# Side-chain replacements in a minibinder against a thioredoxin family protein

The target is a thioredoxin family protein from an Alphaproteobacteria bacterium.

Target sequence: MNRRAFLGGLIAVPAIAASEPVLASPPKSAPQAVVVYHFVTPDCDDCNRWDQRHLPRFLNSGEYRRSSYRRIEGRTAEQALDPRRWPPEARPFAASLKETPAFIVLRQGRGMAAASGEEAWTKVIWPAIQRAAA

Starting binder sequence: SREEDEAIERALDLFLEIARREVGLNPEHAEFYREAGRQYLRQVFRQNREFRDQVISGKYPLENLAEYLRLVLVPQVEYELEKYLAREGAQ

Predicted structure:
């Protein structure tokens, strides 16, 4: 289902005028050894589905509280997945990410997982977060 | 339902407070965000009944629901507002 049509165009995405990665809001927790980068775009049905199905449970988890969750927004998938716009620590994992939603999990700067898609969240990313934030 | 509507409005109150304080939300847009947030939460609750039930029961704290809105709603509304304003300014 296309949620954009359902919501009647009342939703907007932050401007990407600055070429630097932008967090949509301040991180909820203090900087942590575990960092979760989440790459999203506004015209992405799979991004919206993940936000509705999985984000609520994640935000209410101990793993979330023990990690730094950072959303990286782009107007298009090409923008969001352009490693030149990423924090330097995330750039080495660019080849692993092909579409939005996409995720990178780091622990102490080391890559724990990087993958695209809602299925990859369940099978790869969430388990990696659980191990990294244990 | 009445319990769901009450939880939604309380979450929107908290969300707007956080958004004003931390994001610098334009006060002229507050009602726009509230209406968009209300519609968004109703839609999410229809598609994620576990989440809805946890919010109503209090197992999902309202501050986490407000944070959810800050993360997902603000970017979407700002995108739509940018498109609207660009059209109005160019027209």

All structures and binding effects described here are computed predictions, and none is measured by experiment.

## 1. Positions 51, 70 and 73

The first round changes binder phenylalanine 51 to tyrosine, arginine 70 to tyrosine and leucine 73 to isoleucine. Phe51 rests on target Pro56, Arg70 lies against and hydrogen-bonds to target Ser25, and Leu73 has no lasting target contact.

With these replacements in place, predicted binding falls sharply, so the starting design remains the parent sequence, on which the next round builds. Tyr51 still meets Pro56, but Tyr70 and Ile73 have no steady partner. The binder's backbone gains a hydrogen bond from Lys59 to target Asn60 and loses one from Leu71 to target Arg71. Losing Ser25 may contribute, although the replacements cannot be separated.

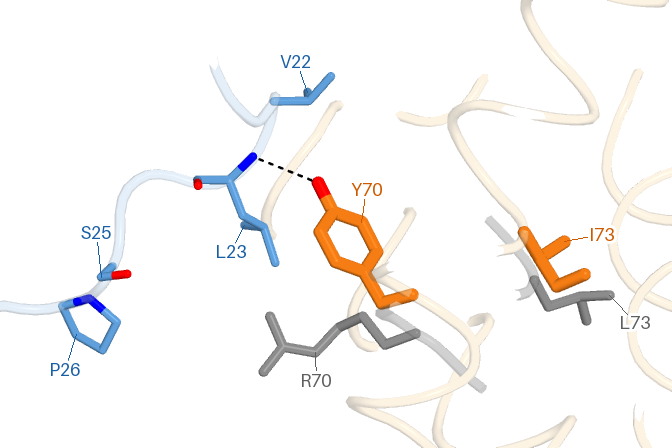
Arginine 70 to tyrosine and leucine 73 to isoleucine near target Val22, Leu23, Ser25 and Pro26, with old side chains gray, new ones orange and target residues blue. The close-ups each come from a single predicted structure, whose polar contacts are dashed; only those that persist from model to model count as bonds in the text.

## 2. Position 82

The replacement is glutamate 82 to isoleucine. In the parent sequence, Glu82 forms a salt bridge with target Arg75.

In our computational screen, this replacement is predicted to weaken binding greatly, and it is discarded. The variant cannot be placed reliably on the target. Isoleucine offers no charge to pair with arginine, which suggests that the salt bridge matters.

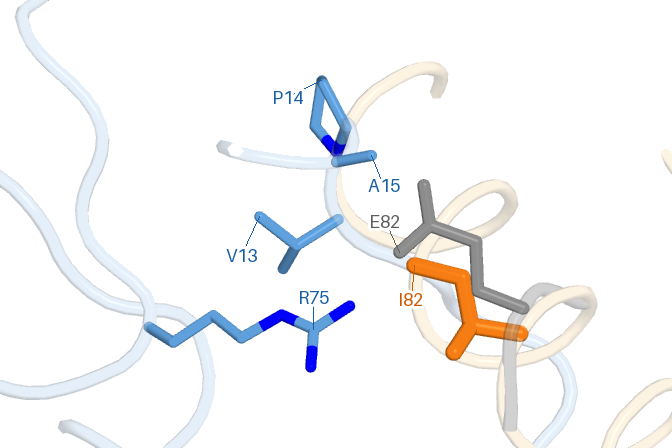
Glutamate 82 to isoleucine, overlaid on the parent's pose near target Pro14 and Arg75.

## 3. Positions 43, 70 and 80

This round combines glutamine 43 to lysine, arginine 70 to aspartate and glutamate 80 to proline. The original residues contact target Phe6, Ser25 and Ile11, respectively.

The combination is evaluated for its effect on binding, and the prediction is roughly neutral, so the parent sequence stays. The binder docks differently: Lys43 grazes target Gln52, Asp70 meets target Phe6 and hydrogen-bonds to the backbone of target Leu7, and Pro80 has no steady partner. The new contacts may offset those lost.

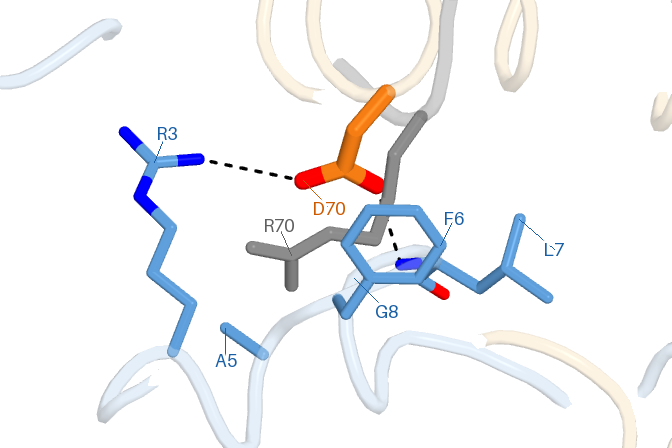
Arginine 70 to aspartate near target Phe6 and Leu7, with the parent overlaid on the new pose.

## 4. Position 74

The replacement is valine 74 to isoleucine, at a site in the binder's fourth helix with no persistent target contact.

With isoleucine in place, predicted binding stays about level, and the parent sequence is retained. The pose shifts and Ile74 reaches target Val22, a hydrophobic contact that apparently brings little net benefit.

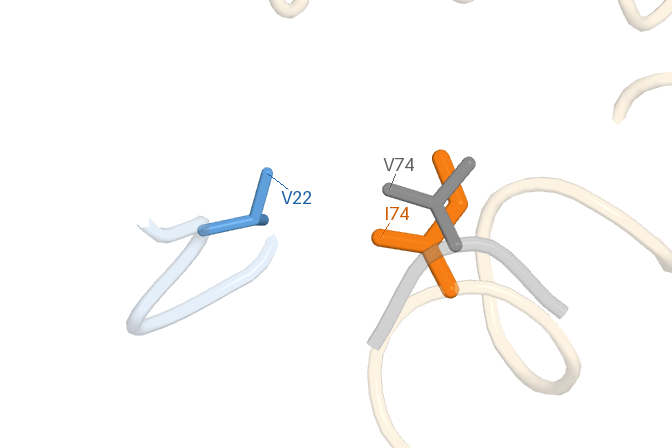
Valine 74 to isoleucine beside target Val22.

## 5. Positions 39, 47 and 78

This round changes glutamine 39 to methionine, glutamine 47 to arginine and glutamate 78 to serine. Gln39 only brushes target Leu10, Gln47 brushes target Met1 and Gln52, and Glu78 has no steady partner.

The set is predicted to weaken binding severely and is dropped. No dependable bound arrangement emerges, and the faint original contacts do not explain so large a loss.

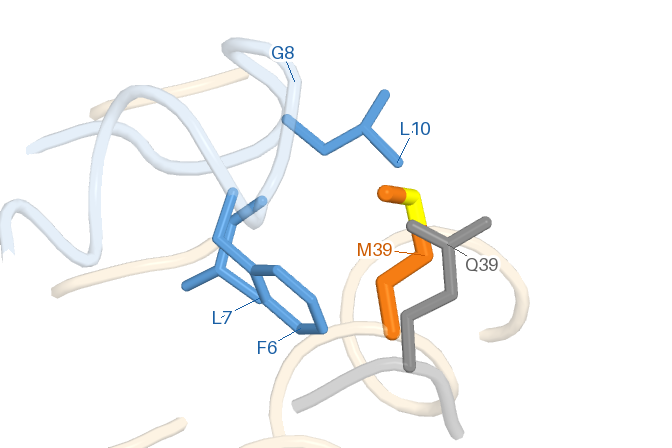
Glutamine 39 to methionine, overlaid on the parent's pose near target Leu7 and Leu10.

## 6. Positions 75, 78 and 81

The replacements are proline 75 to alanine, glutamate 78 to alanine and leucine 81 to methionine, all in the binder's fourth helix. Only Pro75 has a steady contact, with target Glu73.

The computed verdict on binding is strongly unfavorable, and the parent sequence stands. In a different pose, Ala75 lies against target Leu55, Ala78 against target Asp51 and Gln52, and Met81 against target Phe6 and Gln52. Proline often bends a helix, so its removal could reshape the binding surface, but this round does not isolate that effect.

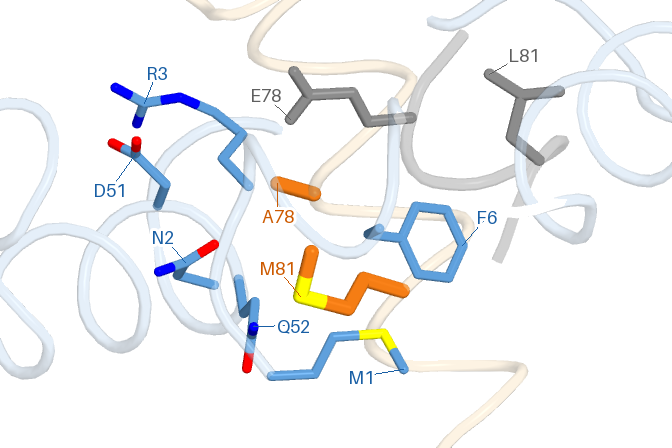
Leucine 81 to methionine and glutamate 78 to alanine near target Phe6, Asp51 and Gln52, with the parent overlaid on the new pose.

## 7. Position 39

This round changes glutamine 39 to leucine. Gln39, in the binder's second helix, makes only glancing contact with target Leu10.

With leucine in place, predicted binding drops steeply, and the variant is set aside. Its position on the target is uncertain. A hydrophobic side chain seems unwelcome here, consistent with the methionine of round 5, although the contacts do not show why.

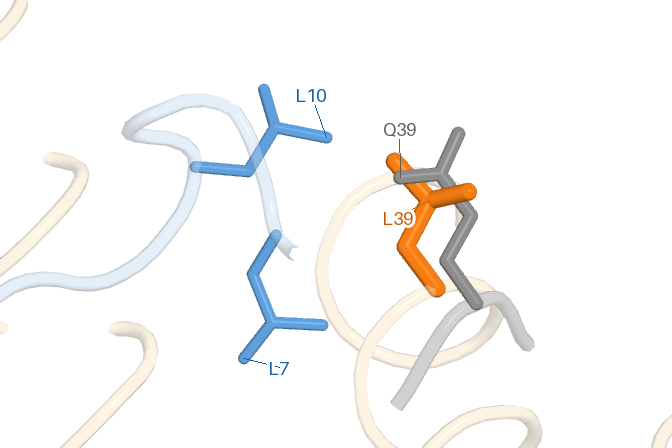
Glutamine 39 to leucine, overlaid on the parent's pose near target Leu7 and Leu10.

## 8. Position 68

The replacement is tyrosine 68 to isoleucine. From the binder's fourth helix, Tyr68 covers target Asp51, Leu55, Pro56 and Leu59 and hydrogen-bonds to the Asp51 backbone.

Our screen predicts much weaker binding, so tyrosine is kept. Ile68 retains the hydrophobic partners but loses Asp51. As the pose shifts, binder Glu67 meets target Leu59, and binder Leu71 loses its backbone hydrogen bond to target Arg71. The site appears to favor the reach of an aromatic ring, a hydroxyl at its tip, or both.

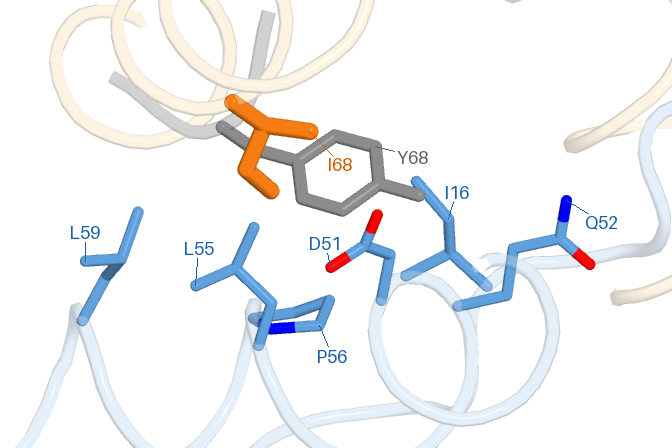
Tyrosine 68 to isoleucine among target Asp51, Leu55, Pro56 and Leu59.

## 9. Positions 50, 71 and 79

This round combines glutamate 50 to serine, leucine 71 to glutamine and tyrosine 79 to arginine. Glu50 has no steady partner. Leu71 nestles against target Leu59, Tyr69 and Arg71, with a backbone hydrogen bond to the last, while Tyr79 rests on target Pro42 and hydrogen-bonds to target Asp43.

The predicted effect on binding is highly unfavorable, and the set is discarded. No trustworthy pose is found. Polar side chains at two packing sites are a plausible cause, though no single replacement can be blamed.

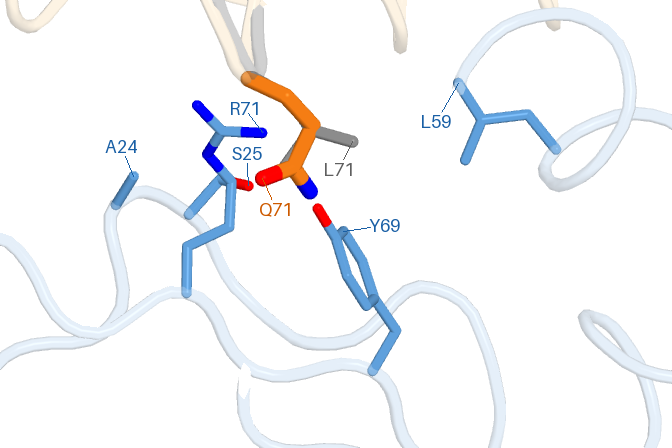
Leucine 71 to glutamine, overlaid on the parent's pose near target Leu59, Tyr69 and Arg71.

## 10. Positions 50, 51 and 75

The replacements are glutamate 50 to glutamine, phenylalanine 51 to leucine and proline 75 to threonine. Glu50 lacks a lasting contact, whereas Phe51 touches target Pro56 and Pro75 touches target Glu73.

With all three in place, computed binding falls far below that of the parent sequence, which is retained. The complex cannot be modelled with confidence. The loss may reflect removal of an aromatic ring from target Pro56, altered helix geometry at binder position 75, or both.

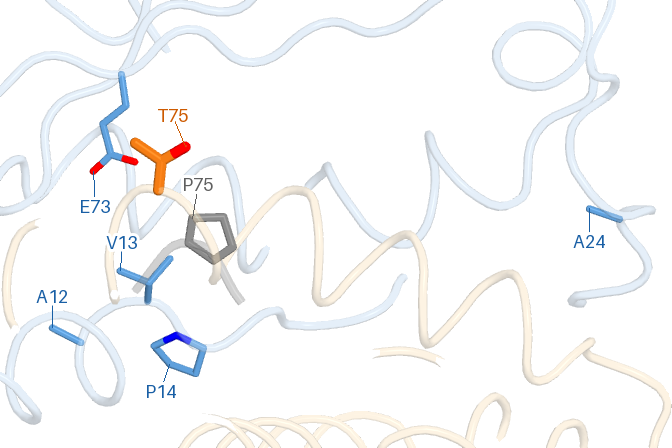
Proline 75 to threonine near target Pro14, Ala24 and Glu73.

## 11. Positions 39, 71 and 72

This round changes glutamine 39 to methionine, leucine 71 to isoleucine and valine 72 to isoleucine. Gln39 grazes target Leu10, Leu71 contacts target Leu59, Tyr69 and Arg71, and Val72 sits against target Asp51.

These replacements are predicted to weaken binding greatly and are not carried forward. The binder adopts another pose, with Met39 on target Leu7, Ile71 adding target Leu55 to the earlier packing partners, and Ile72 still on Asp51. These contacts do not account for the loss, but a hydrophobic residue at position 39 is suspect after round 7.

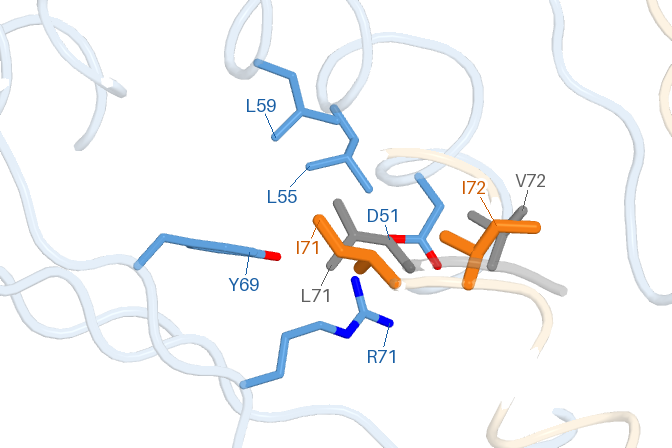
Leucine 71 to isoleucine and valine 72 to isoleucine near target Asp51, Leu55, Leu59, Tyr69 and Arg71, with the parent overlaid on the new pose.

## 12. Position 80

The replacement is glutamate 80 to leucine. Glu80 lies against target Ile11.

When its effect on binding is computed, the call is strongly unfavorable, and the parent sequence stays. The variant has no reliable pose. Leucine might seem a natural partner for isoleucine, so the contact does not explain the result. Nor is the charge always required, since round 3 tolerates proline here alongside other replacements.

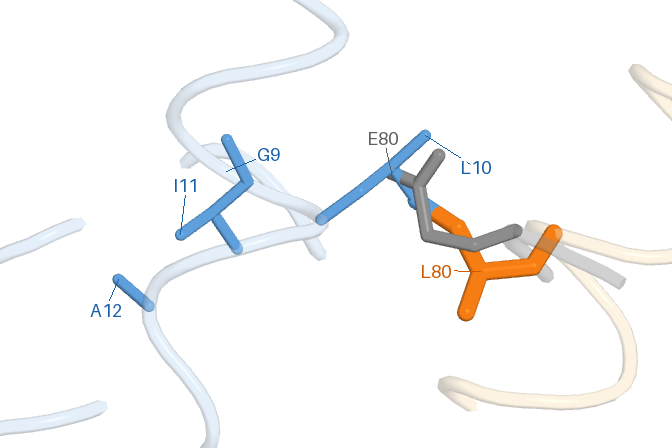
Glutamate 80 to leucine near target Leu10, Ile11 and Ala12.

## 13. Positions 70, 76 and 80

This round combines arginine 70 to leucine, glutamine 76 to tryptophan and glutamate 80 to valine. Arg70 hydrogen-bonds to target Ser25, Gln76 lightly touches target Ile11 and Pro42, and Glu80 also meets Ile11.

With this set in place, predicted binding falls sharply, and the variant is dropped. No convincing docked arrangement results. Each replacement exchanges a polar side chain for a hydrophobic one, which may suit this part of the helix poorly, but their separate effects are unknown.

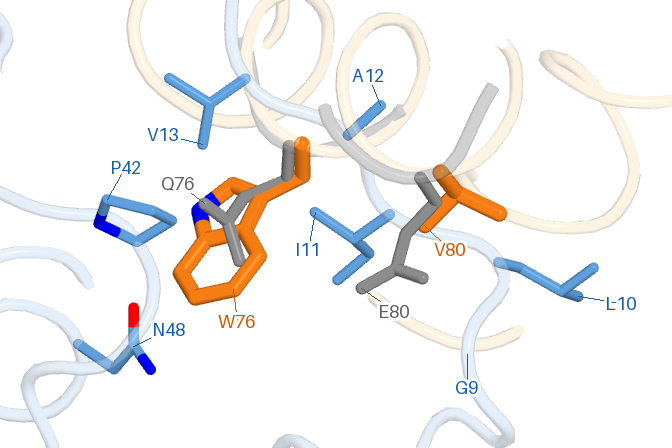
Glutamine 76 to tryptophan and glutamate 80 to valine, overlaid on the parent's pose near target Ile11, Pro42 and Asn48.

## 14. Position 79

The replacement is tyrosine 79 to phenylalanine. Tyr79 lays its ring on target Pro42 and hydrogen-bonds to target Asp43.

Our screen predicts essentially unchanged binding, and the parent sequence stands. Phe79 keeps Pro42 but has no hydroxyl for Asp43, and in the shifted pose the backbone of binder Lys59 hydrogen-bonds to target Asn60. The ring seems to matter more than its hydroxyl.

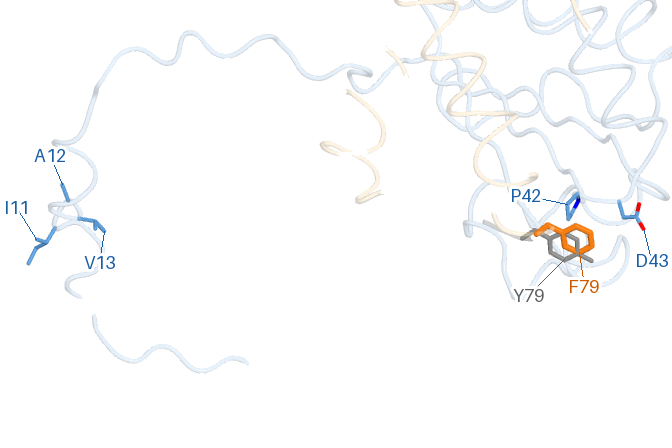
Tyrosine 79 to phenylalanine beside target Pro42 and Asp43.

## 15. Position 78

This round changes glutamate 78 to arginine, reversing the charge of a residue without a lasting target partner.

The computed call on binding is highly unfavorable, so glutamate stays. Arg78 also lacks a partner, although a shift brings binder Phe32 against target Arg3 and lets binder Gln76 hydrogen-bond to target Asn48. The contacts do not explain the loss. Rounds 5 and 6 also remove this negative charge, which may act indirectly.

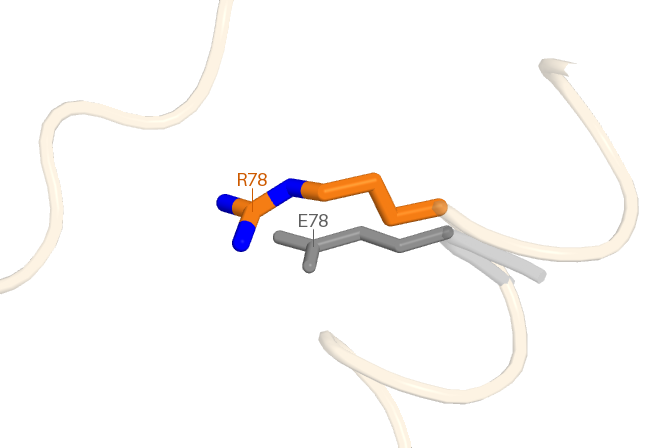
Glutamate 78 to arginine, with the parent overlaid on the new pose and no target residue near enough to draw.

## 16. Position 70

The sole replacement is arginine 70 to alanine. Arg70 both rests against target Ser25 and hydrogen-bonds to it.

With alanine in place, predicted binding weakens severely, so arginine stays. The variant's placement is unresolved. Arginine probably helps to hold the parent's pose, although the aspartate variant of round 3 suggests that another pose can compensate for its absence.

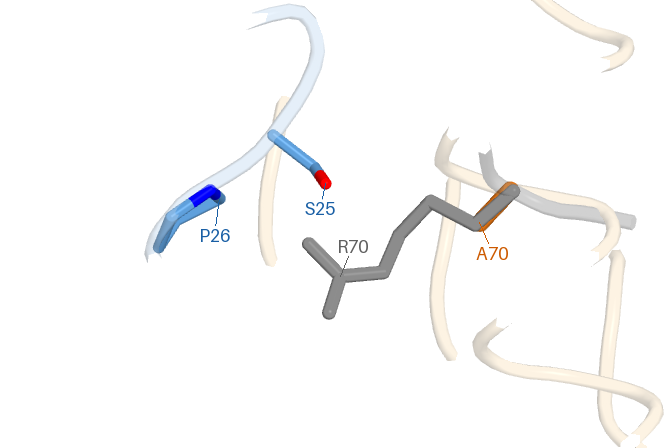
Arginine 70 to alanine, overlaid on the parent's pose near target Ser25 and Pro26.

## 17. Position 76

This round changes glutamine 76 to arginine. Gln76, in the binder's fourth helix, only skims target Ile11 and Pro42.

In our screen, arginine is predicted to strengthen binding, and the variant becomes the parent sequence. In a shifted pose, Arg76 lies against target Phe6 and hydrogen-bonds to target Asn48, while the backbone of binder Lys59 bonds to target Asn60. Arginine's length and polar tip probably turn a marginal contact into a useful one.

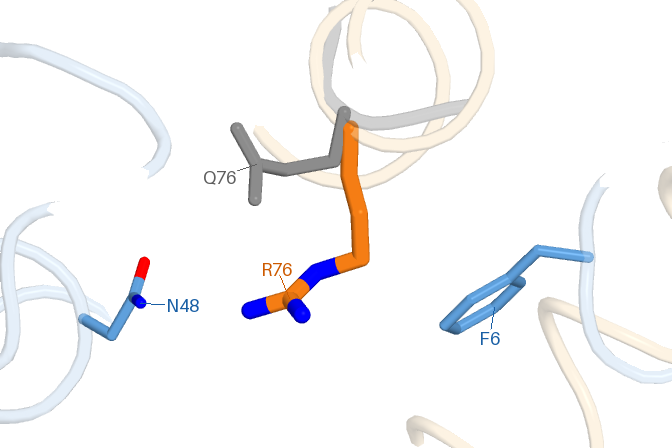
Glutamine 76 to arginine beside target Phe6 and Asn48, with the previous parent overlaid on the new pose.

## 18. Position 43

The replacement is glutamine 43 to serine. In the parent sequence, which now carries Arg76, Gln43 grazes target Gln52.

The predicted effect on binding is about neutral, and glutamine is retained. Ser43 also grazes Gln52, while the pose shifts and binder Lys59 loses its backbone bond to target Asn60. So light a contact apparently depends little on side-chain length.

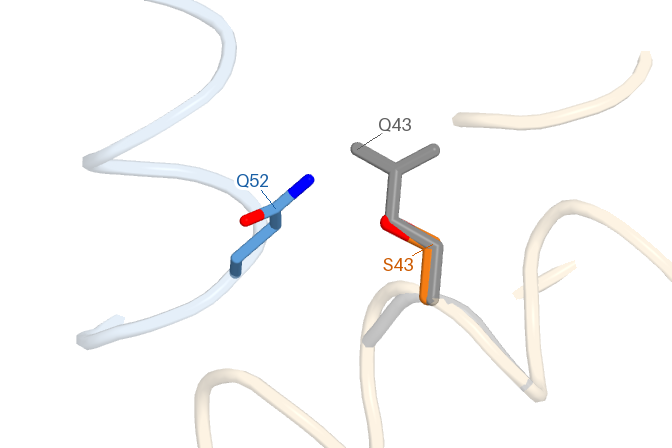
Glutamine 43 to serine near target Gln52, with the parent overlaid on the new pose.

## 19. Positions 39, 54 and 86

This round combines glutamine 39 to glutamate, glutamine 54 to lysine and alanine 86 to glutamate. None of these residues steadily touches the target in the parent's pose.

With these replacements in place, predicted binding rises, and all three are kept. The new side chains likewise lack steady partners, but the pose shifts. Binder Tyr40 now hydrogen-bonds to target Asn48 and rests on target Gln52, to which binder Gln43 also hydrogen-bonds. Binder Lys59, Pro75 and Tyr79 lose contacts with target Asn60, Glu73 and Arg75, respectively. The added charges may act indirectly by settling the second helix against the target, but none can be credited alone.

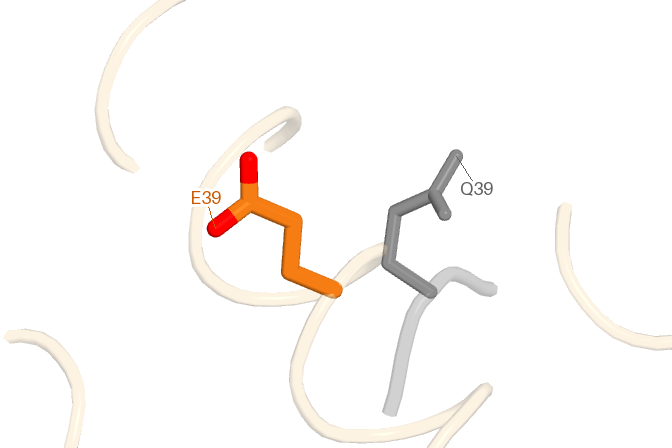
Glutamine 39 to glutamate, with no target residue near enough to draw.

## The resulting design and the target's preferences

The best design carries Glu39, Lys54, Arg76 and Glu86. It is predicted to bind far better than the starting design, and its interface is modelled with confidence.

Final binder sequence: SREEDEAIERALDLFLEIARREVGLNPEHAEFYREAGREYLRQVFRQNREFRDKVISGKYPLENLAEYLRLVLVPRVEYELEKYLEREGAQ

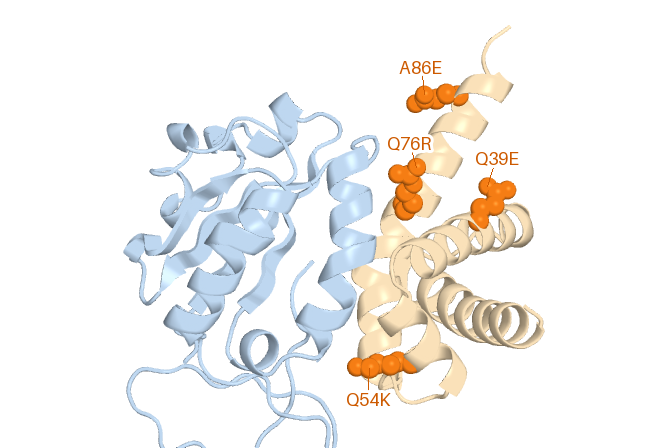
The final complex, with the target pale blue, the binder pale orange and side chains that differ from the start as orange spheres.

The predictions favor aromatic and hydrophobic side chains at the center of the interface. Binder Tyr68 spans target Asp51, Leu55, Pro56 and Leu59, with binder Phe51 and Tyr60 also on Pro56 and binder Val72 on Asp51. Binder Leu71 lies against target Tyr69 and Arg71, and an aromatic ring at position 79 covers target Pro42, with or without a hydroxyl.

Around this center, they favor complementary polar groups. Binder Glu82 pairs with target Arg75, and binder Arg76 hydrogen-bonds to target Asn48 and the Pro42 backbone; single replacements support both choices. The final model also pairs binder Glu50 with target Arg57 and binder Lys83 with target Asp43, while binder Tyr40, Gln43, Gln47 and Asn48 form hydrogen bonds along target Asn48, Gln52 and Arg53.

The predictions disfavor a smaller aliphatic residue at binder position 68, hydrophobic residues at 39 and 82, leucine at 80, alanine at 70 and charge reversal at 78. Replacing Pro75 is also suspect, though it is never tested alone. Several of these positions have no steady contact in the final model, so the predictions favor keeping the binder's surrounding surface polar as well as fitting its interface.